# Recognizing a helical face of ribonuclease 3

A protein surface that mixes hydrocarbon with charge poses a double problem: a partner must cover the nonpolar groups while leaving the charged ones either paired or wet. The RNase III domain of ribonuclease 3 from Pseudomonas putida posed this problem to a 72-residue, three-helix minibinder.

Target sequence: LAGLERKLGYTFKNQDQMLLALTHRSYAGRNNERLEFLGDAILNFVAGEALFERFPQAREGQLSRLRARLVKGETLARLARGFDLGDYLRLGSGELKSGGFRRESILADALEALIGAIYLDAD

Starting binder: MRDWYSPREKRRIAAVLRVLIIAYKIAARALGVGVPTKRQAEEIFKDPGFTDAQAYALFAFDLEEFLDELEQ

Structure prediction before any mutation:
């Protein structure tokens, strides 16, 4: 996990939160789904505010399309691959055998969950 | 500009921004695009045909400005 923290540029105070963010529902009943929900909201808020402030002359449609493009699942999976996030996921054996560590939706969800976990941990 | 955030909110947002900046820079560089200048960023936004790599670079630049403002 220290390797992932170095890649992210963030060191967790509570390692359990980091592990939870990396835990797919196939692995355990206590998993990253709630953190993903929070992280999704945070990511969209940050993106929305950043674009709103940077481009005051842009129309709502332009802002919405750019934000969607930046935070869609395909994009998030690409970002997750940039951190080699698949190497750190906790997956149930069936999901692991089927290559779940490479699956776009699993990678995207884990990254959003990490964003949620970082937000809660940075105090 | 961003003075409506409490100190706690600034710390939390800053931590998220740092990770996102790294993420989008890696993605842009993997596709062959570096960090844009301020003028380039505005031109990218005006061009409806800009690539995903350009969007990632633009956003990383935007987030760096956001972070700089939070930490002043």
């Amino acid at each position: 996990l220290a390797g992932l923290e170095r890649k992210l540029g963030y060191t967790f105070k509570n390692q359990d939160q980091m592990l939870l963010a990396l835990t797919h529902r196939s692995y355990a009943g206590r998993n990253n789904e709630r953190l993903e929900f929070l992280g999704d909201a945070i990511l969209n808020f940050v993106a929305g505010e950043a674009l709103f402030e940077r481009f005051p002359q842009a129309r709502e449609g332009q802002l919405s399309r750019l934000r969607a493009r930046l935070v869609k699942g395909e994009t998030l999976a690409r970002l997750a691959r940039g951190f080699d996030l698949g190497d750190y996921l906790r997956l149930g054996s069936g999901e692991l055998k089927s290559g779940g560590f490479r699956r776009e939706s699993i990678l995207a969800d884990a990254l959003e969950a990490l964003i949620g976990a970082i937000y809660l941990d940075a105090d | 500009m961003r003075d409506w955030y409490s100190p706690r909110e600034k710390r939390r947002i800053a931590a998220v921004l740092r990770v996102l900046i790294i993420a989008y820079k890696i993605a842009a560089r993997a596709l062959g695009v570096g960090v844009p200048t301020k003028r380039q960023a505005e031109e990218i936004f005006k061009d409806p045909g800009f690539t995903d790599a350009q969007a990632y670079a633009l956003f990383a630049f935007d987030l760096e400005e956001f972070l700089d403002e939070l930490e002043q």

All structures and outcomes here were predicted by computation, and none was tested experimentally. Each trial edited the parent sequence, meaning the best design so far, and its edits were carried forward only where stated.

## The first helix and the acidic rim

The first trial changed tyrosine 5 to arginine, valine 16 to tyrosine, lysine 38 to tryptophan and aspartate 52 to threonine. Binder Tyr5 had touched target Phe45 and Glu49, and Val16 target Ile42, Ile115 and Tyr119; Lys38 and Asp52 had engaged target Arg54 and Arg69, respectively. What these edits produced was weaker predicted binding. Tyr16 met target Val46 instead of Ile115, while the hydrogen bond to Glu49 and salt bridge to Arg69 disappeared. Any of these changes could have contributed.

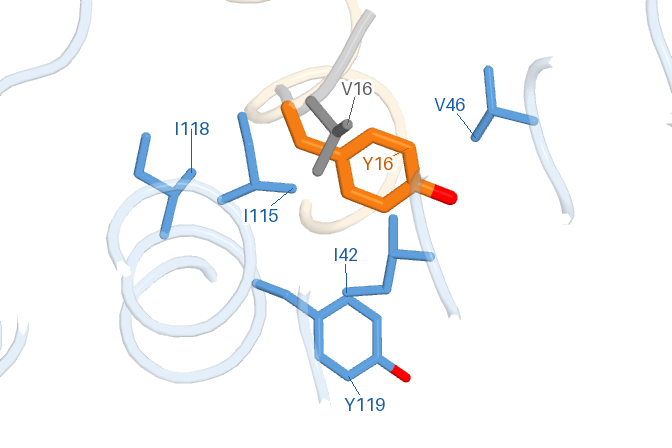
Valine 16 to tyrosine, with the old side chain gray, the new one orange, and target Ile42, Val46, Ile115, Ile118 and Tyr119 blue. Throughout, dashed lines are the polar contacts of just the one model drawn; the text goes by what most predictions agree on, which may be fewer bonds.

The edit of isoleucine 26 to serine replaced a side chain resting on target Gly82. Relative to the parent sequence, the variant was predicted to bind about equally well. Serine kept no steady contact, suggesting that the original one contributed little.

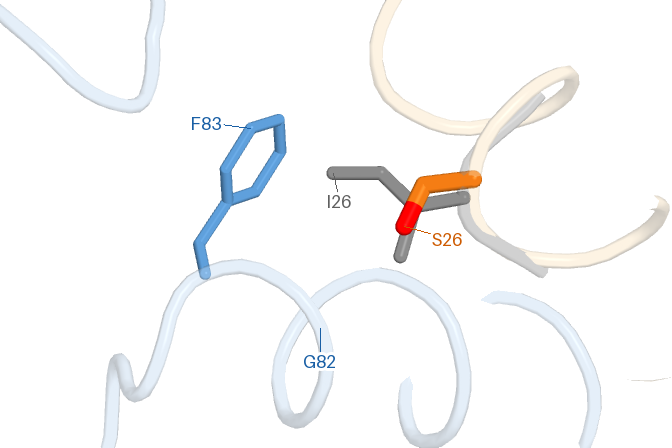
Isoleucine 26 to serine, beside target Gly82 and Phe83.

Next came phenylalanine 66 to lysine, where the third helix lay against target Glu49 and Ala50. In a word, the prediction was neutral. Lysine kept both contacts and formed salt bridges with target Glu49 and Glu53, perhaps gaining little because water competes for exposed charges.

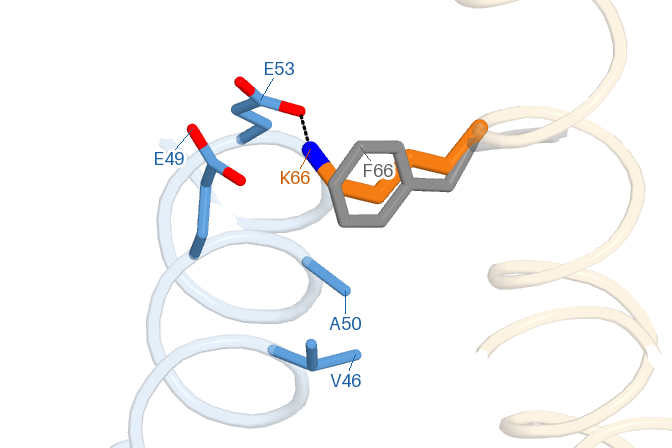
Phenylalanine 66 to lysine, with target Val46, Glu49, Ala50 and Glu53.

## The loops and the second helix

Arginine 2 to tyrosine accompanied phenylalanine 50 to proline. The arginine had paired with target Glu49, and the phenylalanine had leaned on target Leu66 and Arg69. The modelled hold became slightly tighter, and both edits were kept. Tyr2 only grazed the target, while Pro50 preserved a backbone hydrogen bond to target Arg69. Proline may have stiffened its loop, but neither edit was tested alone.

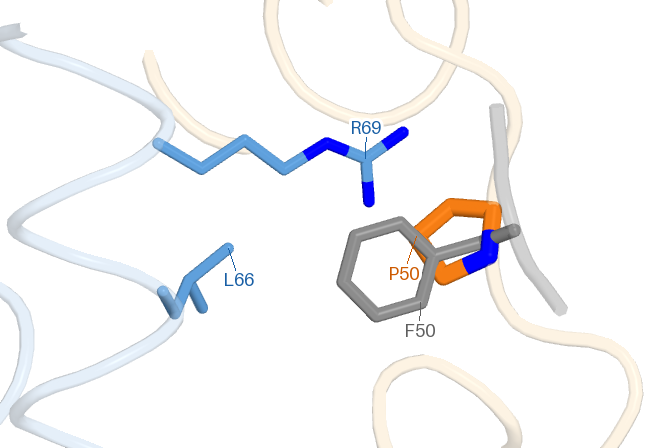
Phenylalanine 50 to proline, near target Leu66 and Arg69.

The following trial changed phenylalanine 45 to asparagine and leucine 63 to phenylalanine. Binder Phe45 had covered target Phe55, Ala58, Gln62 and Leu66; Leu63 had brushed target Val46 and Ala50. The pair produced much weaker predicted binding. Asn45 retained only target Phe55, and Phe63 pressed against target Val46, Ala47 and Ala50. Either an amide on nonpolar surface or crowding by the new ring could have been responsible.

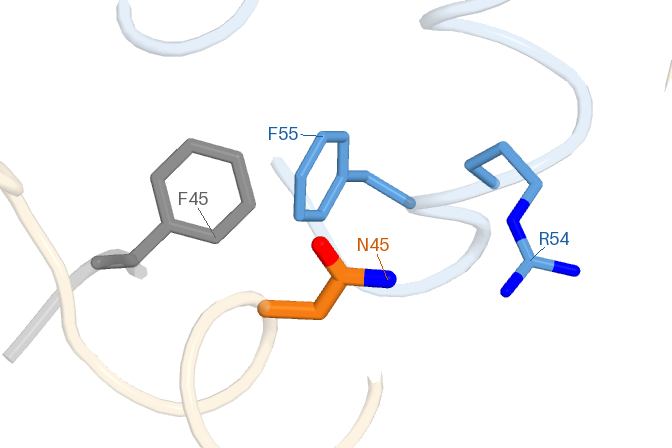
Phenylalanine 45 to asparagine, near target Arg54 and Phe55, with the old binder overlaid on the new pose.

## The target's C-terminus and the surface around Leu70

One trial combined arginine 12 to phenylalanine, threonine 51 to glutamate, aspartate 52 to tyrosine and phenylalanine 59 to isoleucine. Arg12 had hydrogen-bonded to the target backbone at Tyr119 and Leu120. Thr51 had skimmed target Arg69, Asp52 had paired with it, and Phe59 had contacted target Ala47, Leu51 and Leu70. Relative to the parent sequence, the variant was expected to bind far worse. It could not be placed reliably on the target, so no new contacts explained the loss.

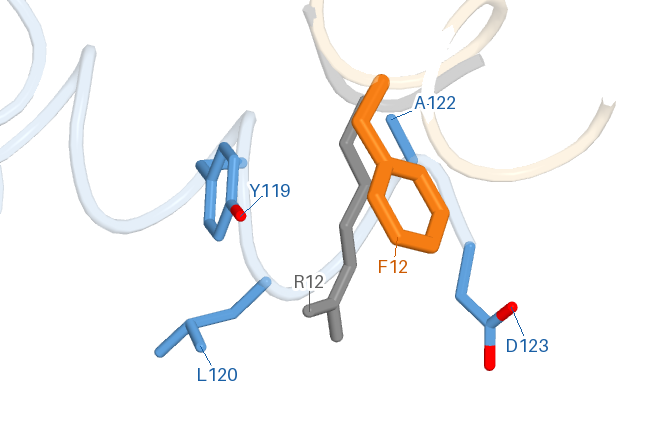
Arginine 12 to phenylalanine, with target Tyr119, Leu120, Ala122 and Asp123.

Arginine 11 to histidine and arginine 12 to leucine replaced neighbors that hydrogen-bonded to the target backbone, the former at Asp123 and the latter at Tyr119 and Leu120. The computed verdict, in a word, was neutral. His11 kept its backbone bond, and Leu12 still lay against target Tyr119 and Ala122, suggesting that neither positive charge was essential.

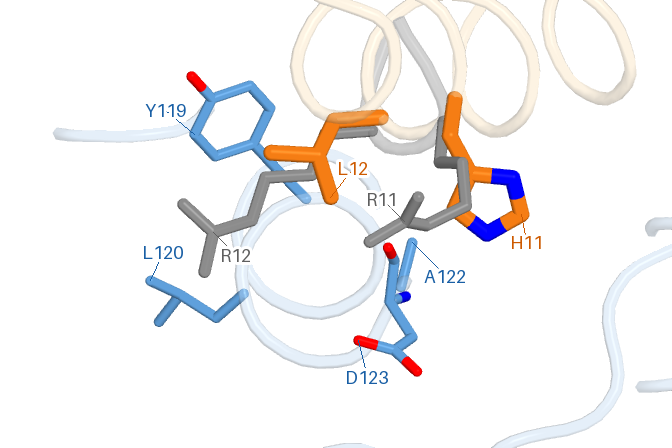
Arginine 11 to histidine and arginine 12 to leucine, with target Tyr119, Leu120, Ala122 and Asp123.

Phenylalanine 59 to leucine removed the ring facing target Ala47, Leu51 and Leu70. The predicted hold was neither tighter nor looser. Leucine reached only Leu70, so a smaller hydrophobic group apparently sufficed.

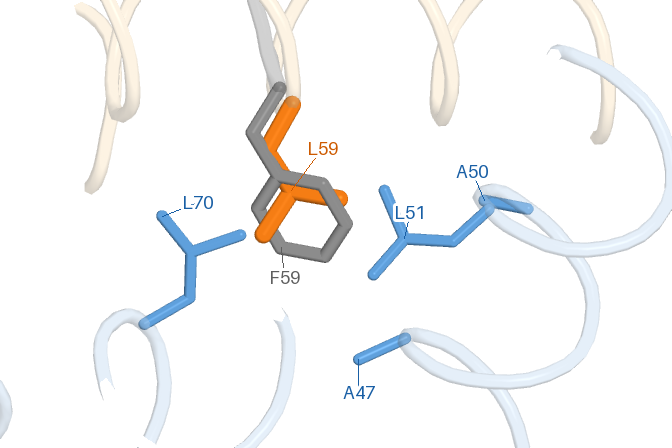
Phenylalanine 59 to leucine, with target Ala47, Ala50, Leu51 and Leu70.

## The flanks of the site

Phenylalanine 45 to alanine trimmed the binder side chain spanning target Phe55, Ala58, Gln62 and Leu66. What this produced was tighter predicted binding, and the edit entered the parent sequence. Alanine touched only Phe55, but binder Ile13 gained target Phe45 and Tyr119, and Leu17 gained target Val46. Removing bulk without adding polarity may have let the first helix settle more closely.

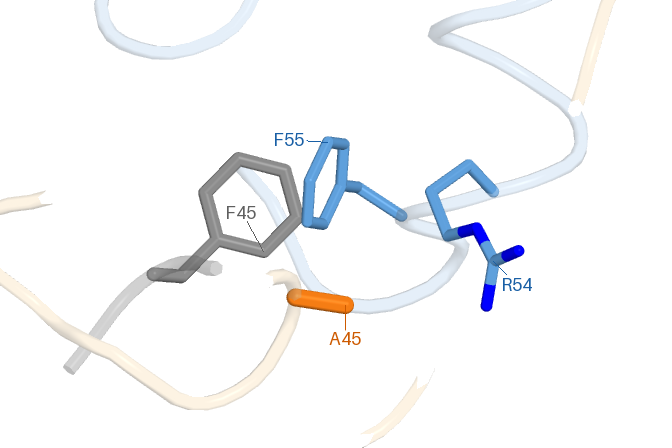
Phenylalanine 45 to alanine, near target Arg54 and Phe55, with the old binder overlaid on the new pose.

Proline 50 to arginine came with tyrosine 56 to phenylalanine. The proline's backbone had hydrogen-bonded to target Arg69, and the tyrosine to target Thr75. Against the parent sequence, predicted binding was about the same. Arg50 kept the backbone bond despite bringing like charges together, and Phe56 rested on target Leu70 and Thr75. The hydroxyl seemed dispensable.

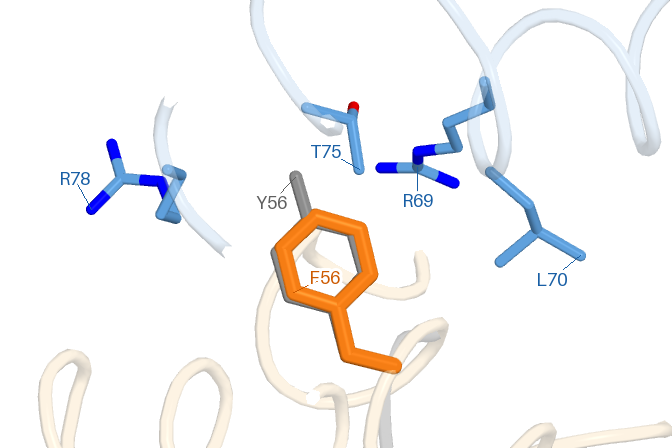
Tyrosine 56 to phenylalanine, with target Arg69, Leu70, Thr75 and Arg78.

Another trial changed tyrosine 5 to methionine, isoleucine 22 to arginine, glutamate 42 to aspartate and alanine 45 to glycine. In that order, the old residues had met target Phe45 (faintly), Phe83, Arg54 (faintly) and Phe55. In brief, the prediction was slightly better, and all four were retained. Met5 settled on target Phe45, Arg22 hydrogen-bonded to the backbone of target Leu8, Asp42 formed a salt bridge with target Arg54, and Gly45 nearly lost contact. The added polar pairings may have helped, although no edit was isolated.

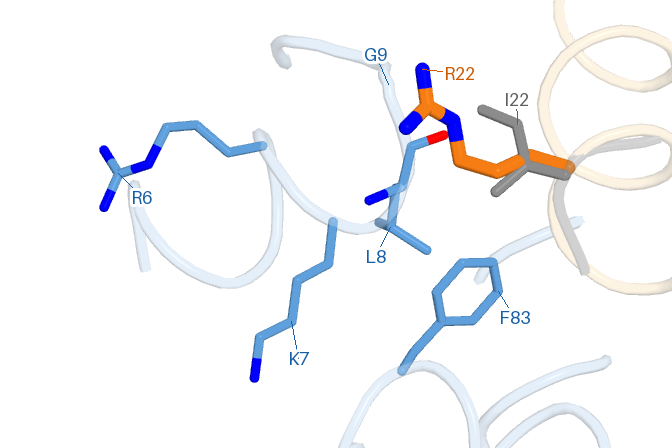
Isoleucine 22 to arginine, with target Arg6, Lys7, Leu8, Gly9 and Phe83.

## Around target Thr75 and Tyr119

Tyrosine 24 to methionine was paired with threonine 51 to tryptophan. Tyr24 had lain on target Leu79 and hydrogen-bonded to the backbone of Leu70, while Thr51 had scarcely reached target Arg69. The modelled hold became far looser. Met24 kept the packing but lost the bond. Trp51 spread over target Arg69, Leu70 and Thr75, and binder Pro50 and Asp52 lost their bonds to Arg69. Extra nonpolar contact apparently could not replace these directional interactions.

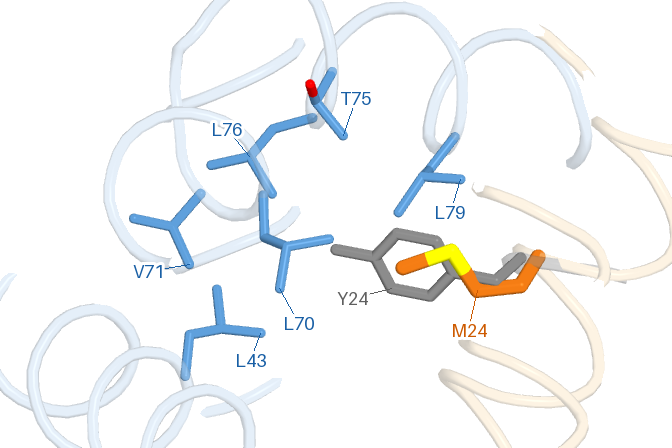
Tyrosine 24 to methionine, among target Leu43, Leu70, Val71, Thr75, Leu76 and Leu79.

The next edits were methionine 1 to lysine, glutamate 9 to threonine, arginine 22 to proline and tyrosine 56 to phenylalanine. Met1 had lacked a steady partner, Glu9 and Arg22 had hydrogen-bonded to target Tyr119 and Leu8, respectively, and Tyr56 had touched target Thr75 and Arg78. Together the edits produced weaker predicted binding. Lys1 paired with target Glu53, but both hydrogen bonds and the ring's contact with Arg78 vanished. Several small losses may have accumulated.

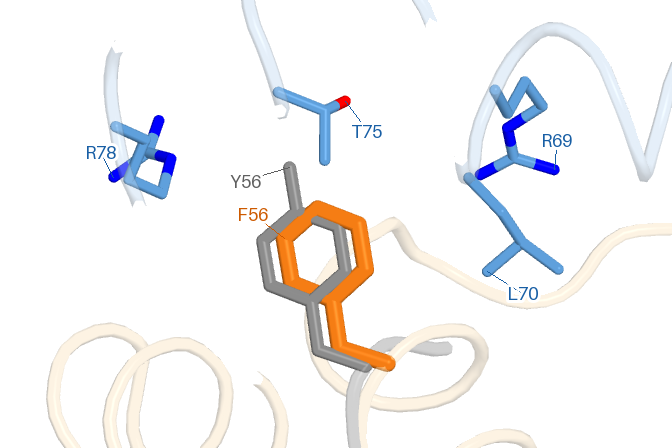
Tyrosine 56 to phenylalanine, beside target Arg69, Leu70, Thr75 and Arg78.

Arginine 11 to lysine, valine 16 to isoleucine, tyrosine 56 to serine and phenylalanine 66 to tyrosine were tried together. Their respective target partners had included Asp123, Ile115, Thr75 and Val46. Relative to the parent sequence, the variant was predicted to bind far worse. Ile16 added target Ile118, but Lys11 and Ser56 hardly reached the target, and Tyr66 kept only target Glu49. Lost aromatic packing was a plausible, unproven cause.

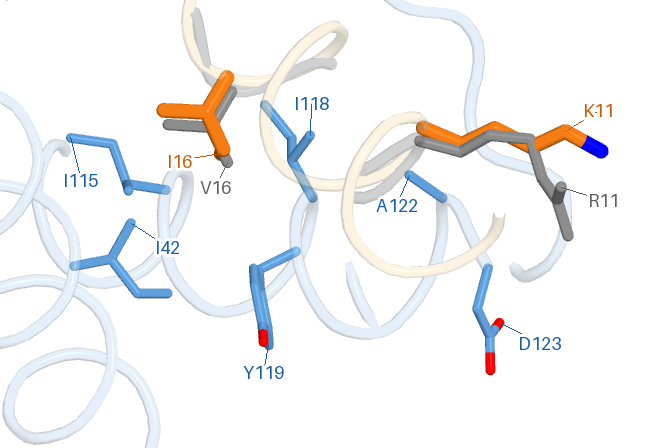
Valine 16 to isoleucine and arginine 11 to lysine, with target Ile42, Ile115, Ile118, Tyr119, Ala122 and Asp123.

## The first helix and its adjoining loops

Tyrosine 2 to glutamine and glutamate 9 to isoleucine replaced hydrogen-bond partners of target Glu49 and Tyr119, respectively. Summed up in a word, the prediction was neutral. Both bonds disappeared, suggesting that they offered little advantage over bonds to water.

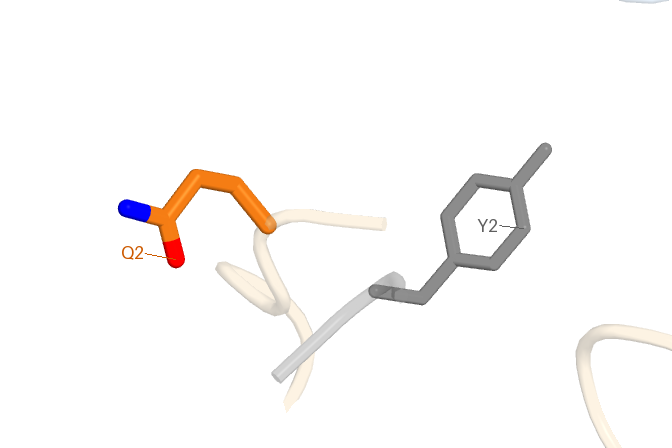
Tyrosine 2 to glutamine, with the old binder overlaid on the new pose and no target residue near enough to draw.

A further trial combined methionine 5 to leucine, isoleucine 13 to leucine, leucine 17 to alanine and tyrosine 56 to phenylalanine. Met5 and Ile13 had shared target Phe45, Leu17 had touched target Val46, and Tyr56 target Thr75 and Arg78. The computed hold was looser. Leu5 and Ala17 lost steady contact, Leu13 kept only target Tyr119, and Phe56 lay on target Leu70 and Thr75. Thinner coverage of target Phe45 and Val46 was a likely contributor.

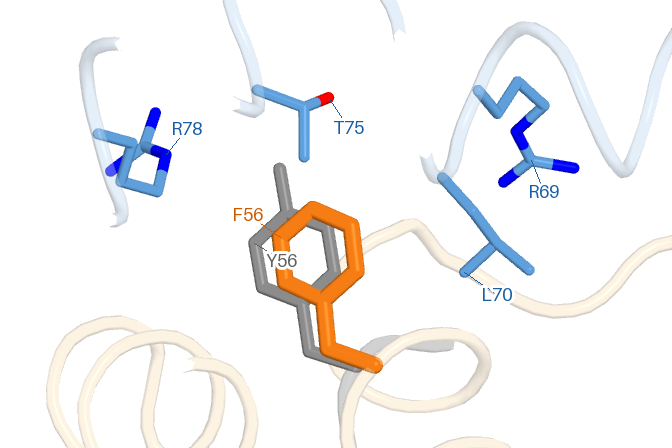
Tyrosine 56 to phenylalanine, near target Arg69, Leu70, Thr75 and Arg78.

Valine 33 to leucine altered a loop residue with no lasting target contact. It left predicted binding essentially unaltered, presumably because leucine found no partner either.

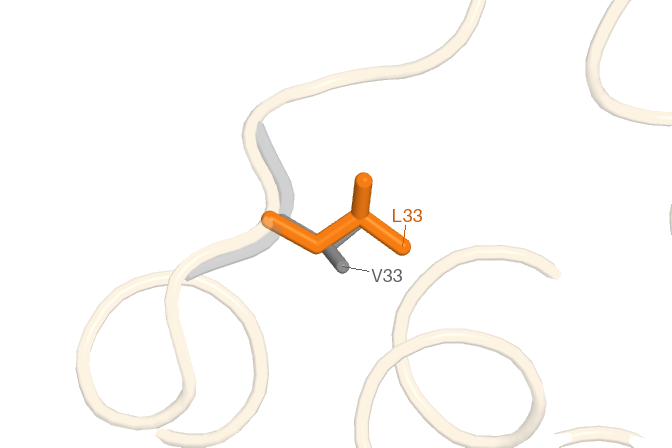
Valine 33 to leucine, with no target residue close enough to show.

Arginine 22 to proline, now alone, removed a side chain touching target Leu8 and Phe83. Compared with the parent sequence, the variant was expected to bind about the same. Proline made no steady contact and usually strains a helix, so the contacts did not explain this tolerance.

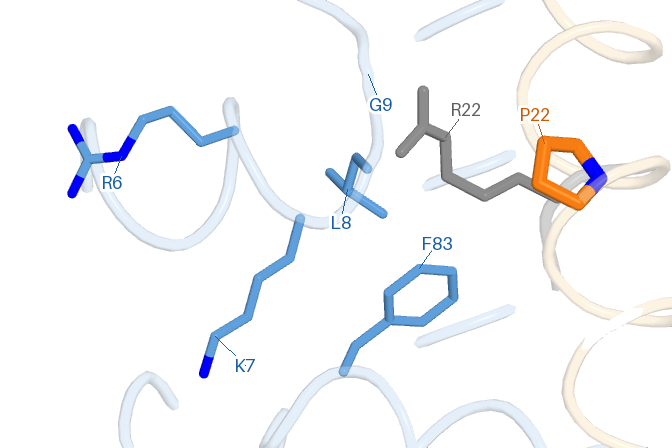
Arginine 22 to proline, with target Arg6, Lys7, Leu8, Gly9 and Phe83.

## The whole interface

The best design came from the eleventh trial and was predicted to bind far better than the start. It carried Tyr2, Met5, Arg22, Asp42, Gly45 and Pro50.

Final binder: MYDWMSPREKRRIAAVLRVLIRAYKIAARALGVGVPTKRQADEIGKDPGPTDAQAYALFAFDLEEFLDELEQ

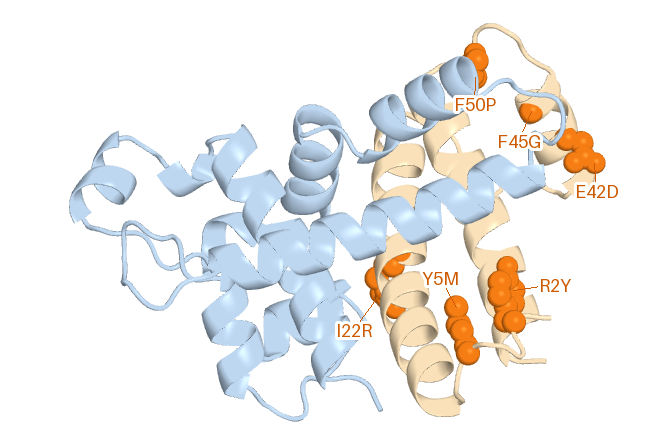
The final complex, with the target pale blue, the binder pale orange and side chains differing from the start as orange spheres.

The predictions favored a nonpolar first-helix face, with binder Ile13, Val16, Leu17, Val19, Leu20 and Ala23 covering the target surface around Ile42, Val46, Phe83, Ile115 and Tyr119, although the last three binder positions were never varied. On the third helix, they favored an aromatic ring at position 56 and accepted phenylalanine or leucine at 59. Around this core, the better models linked binder Tyr24 to the backbone of target Leu70, Asp52 to target Arg69, and Asp42 and Asp62 to target Arg54.

The clearest single preference was for a small residue at binder position 45, whereas positions 22, 26, 33 and 66 each tolerated a substitution. Combinations that added bulk at 16, 51 or 63, removed the ring at 24 or 56, or shortened Leu17 were disfavored, though none of those edits was tested alone.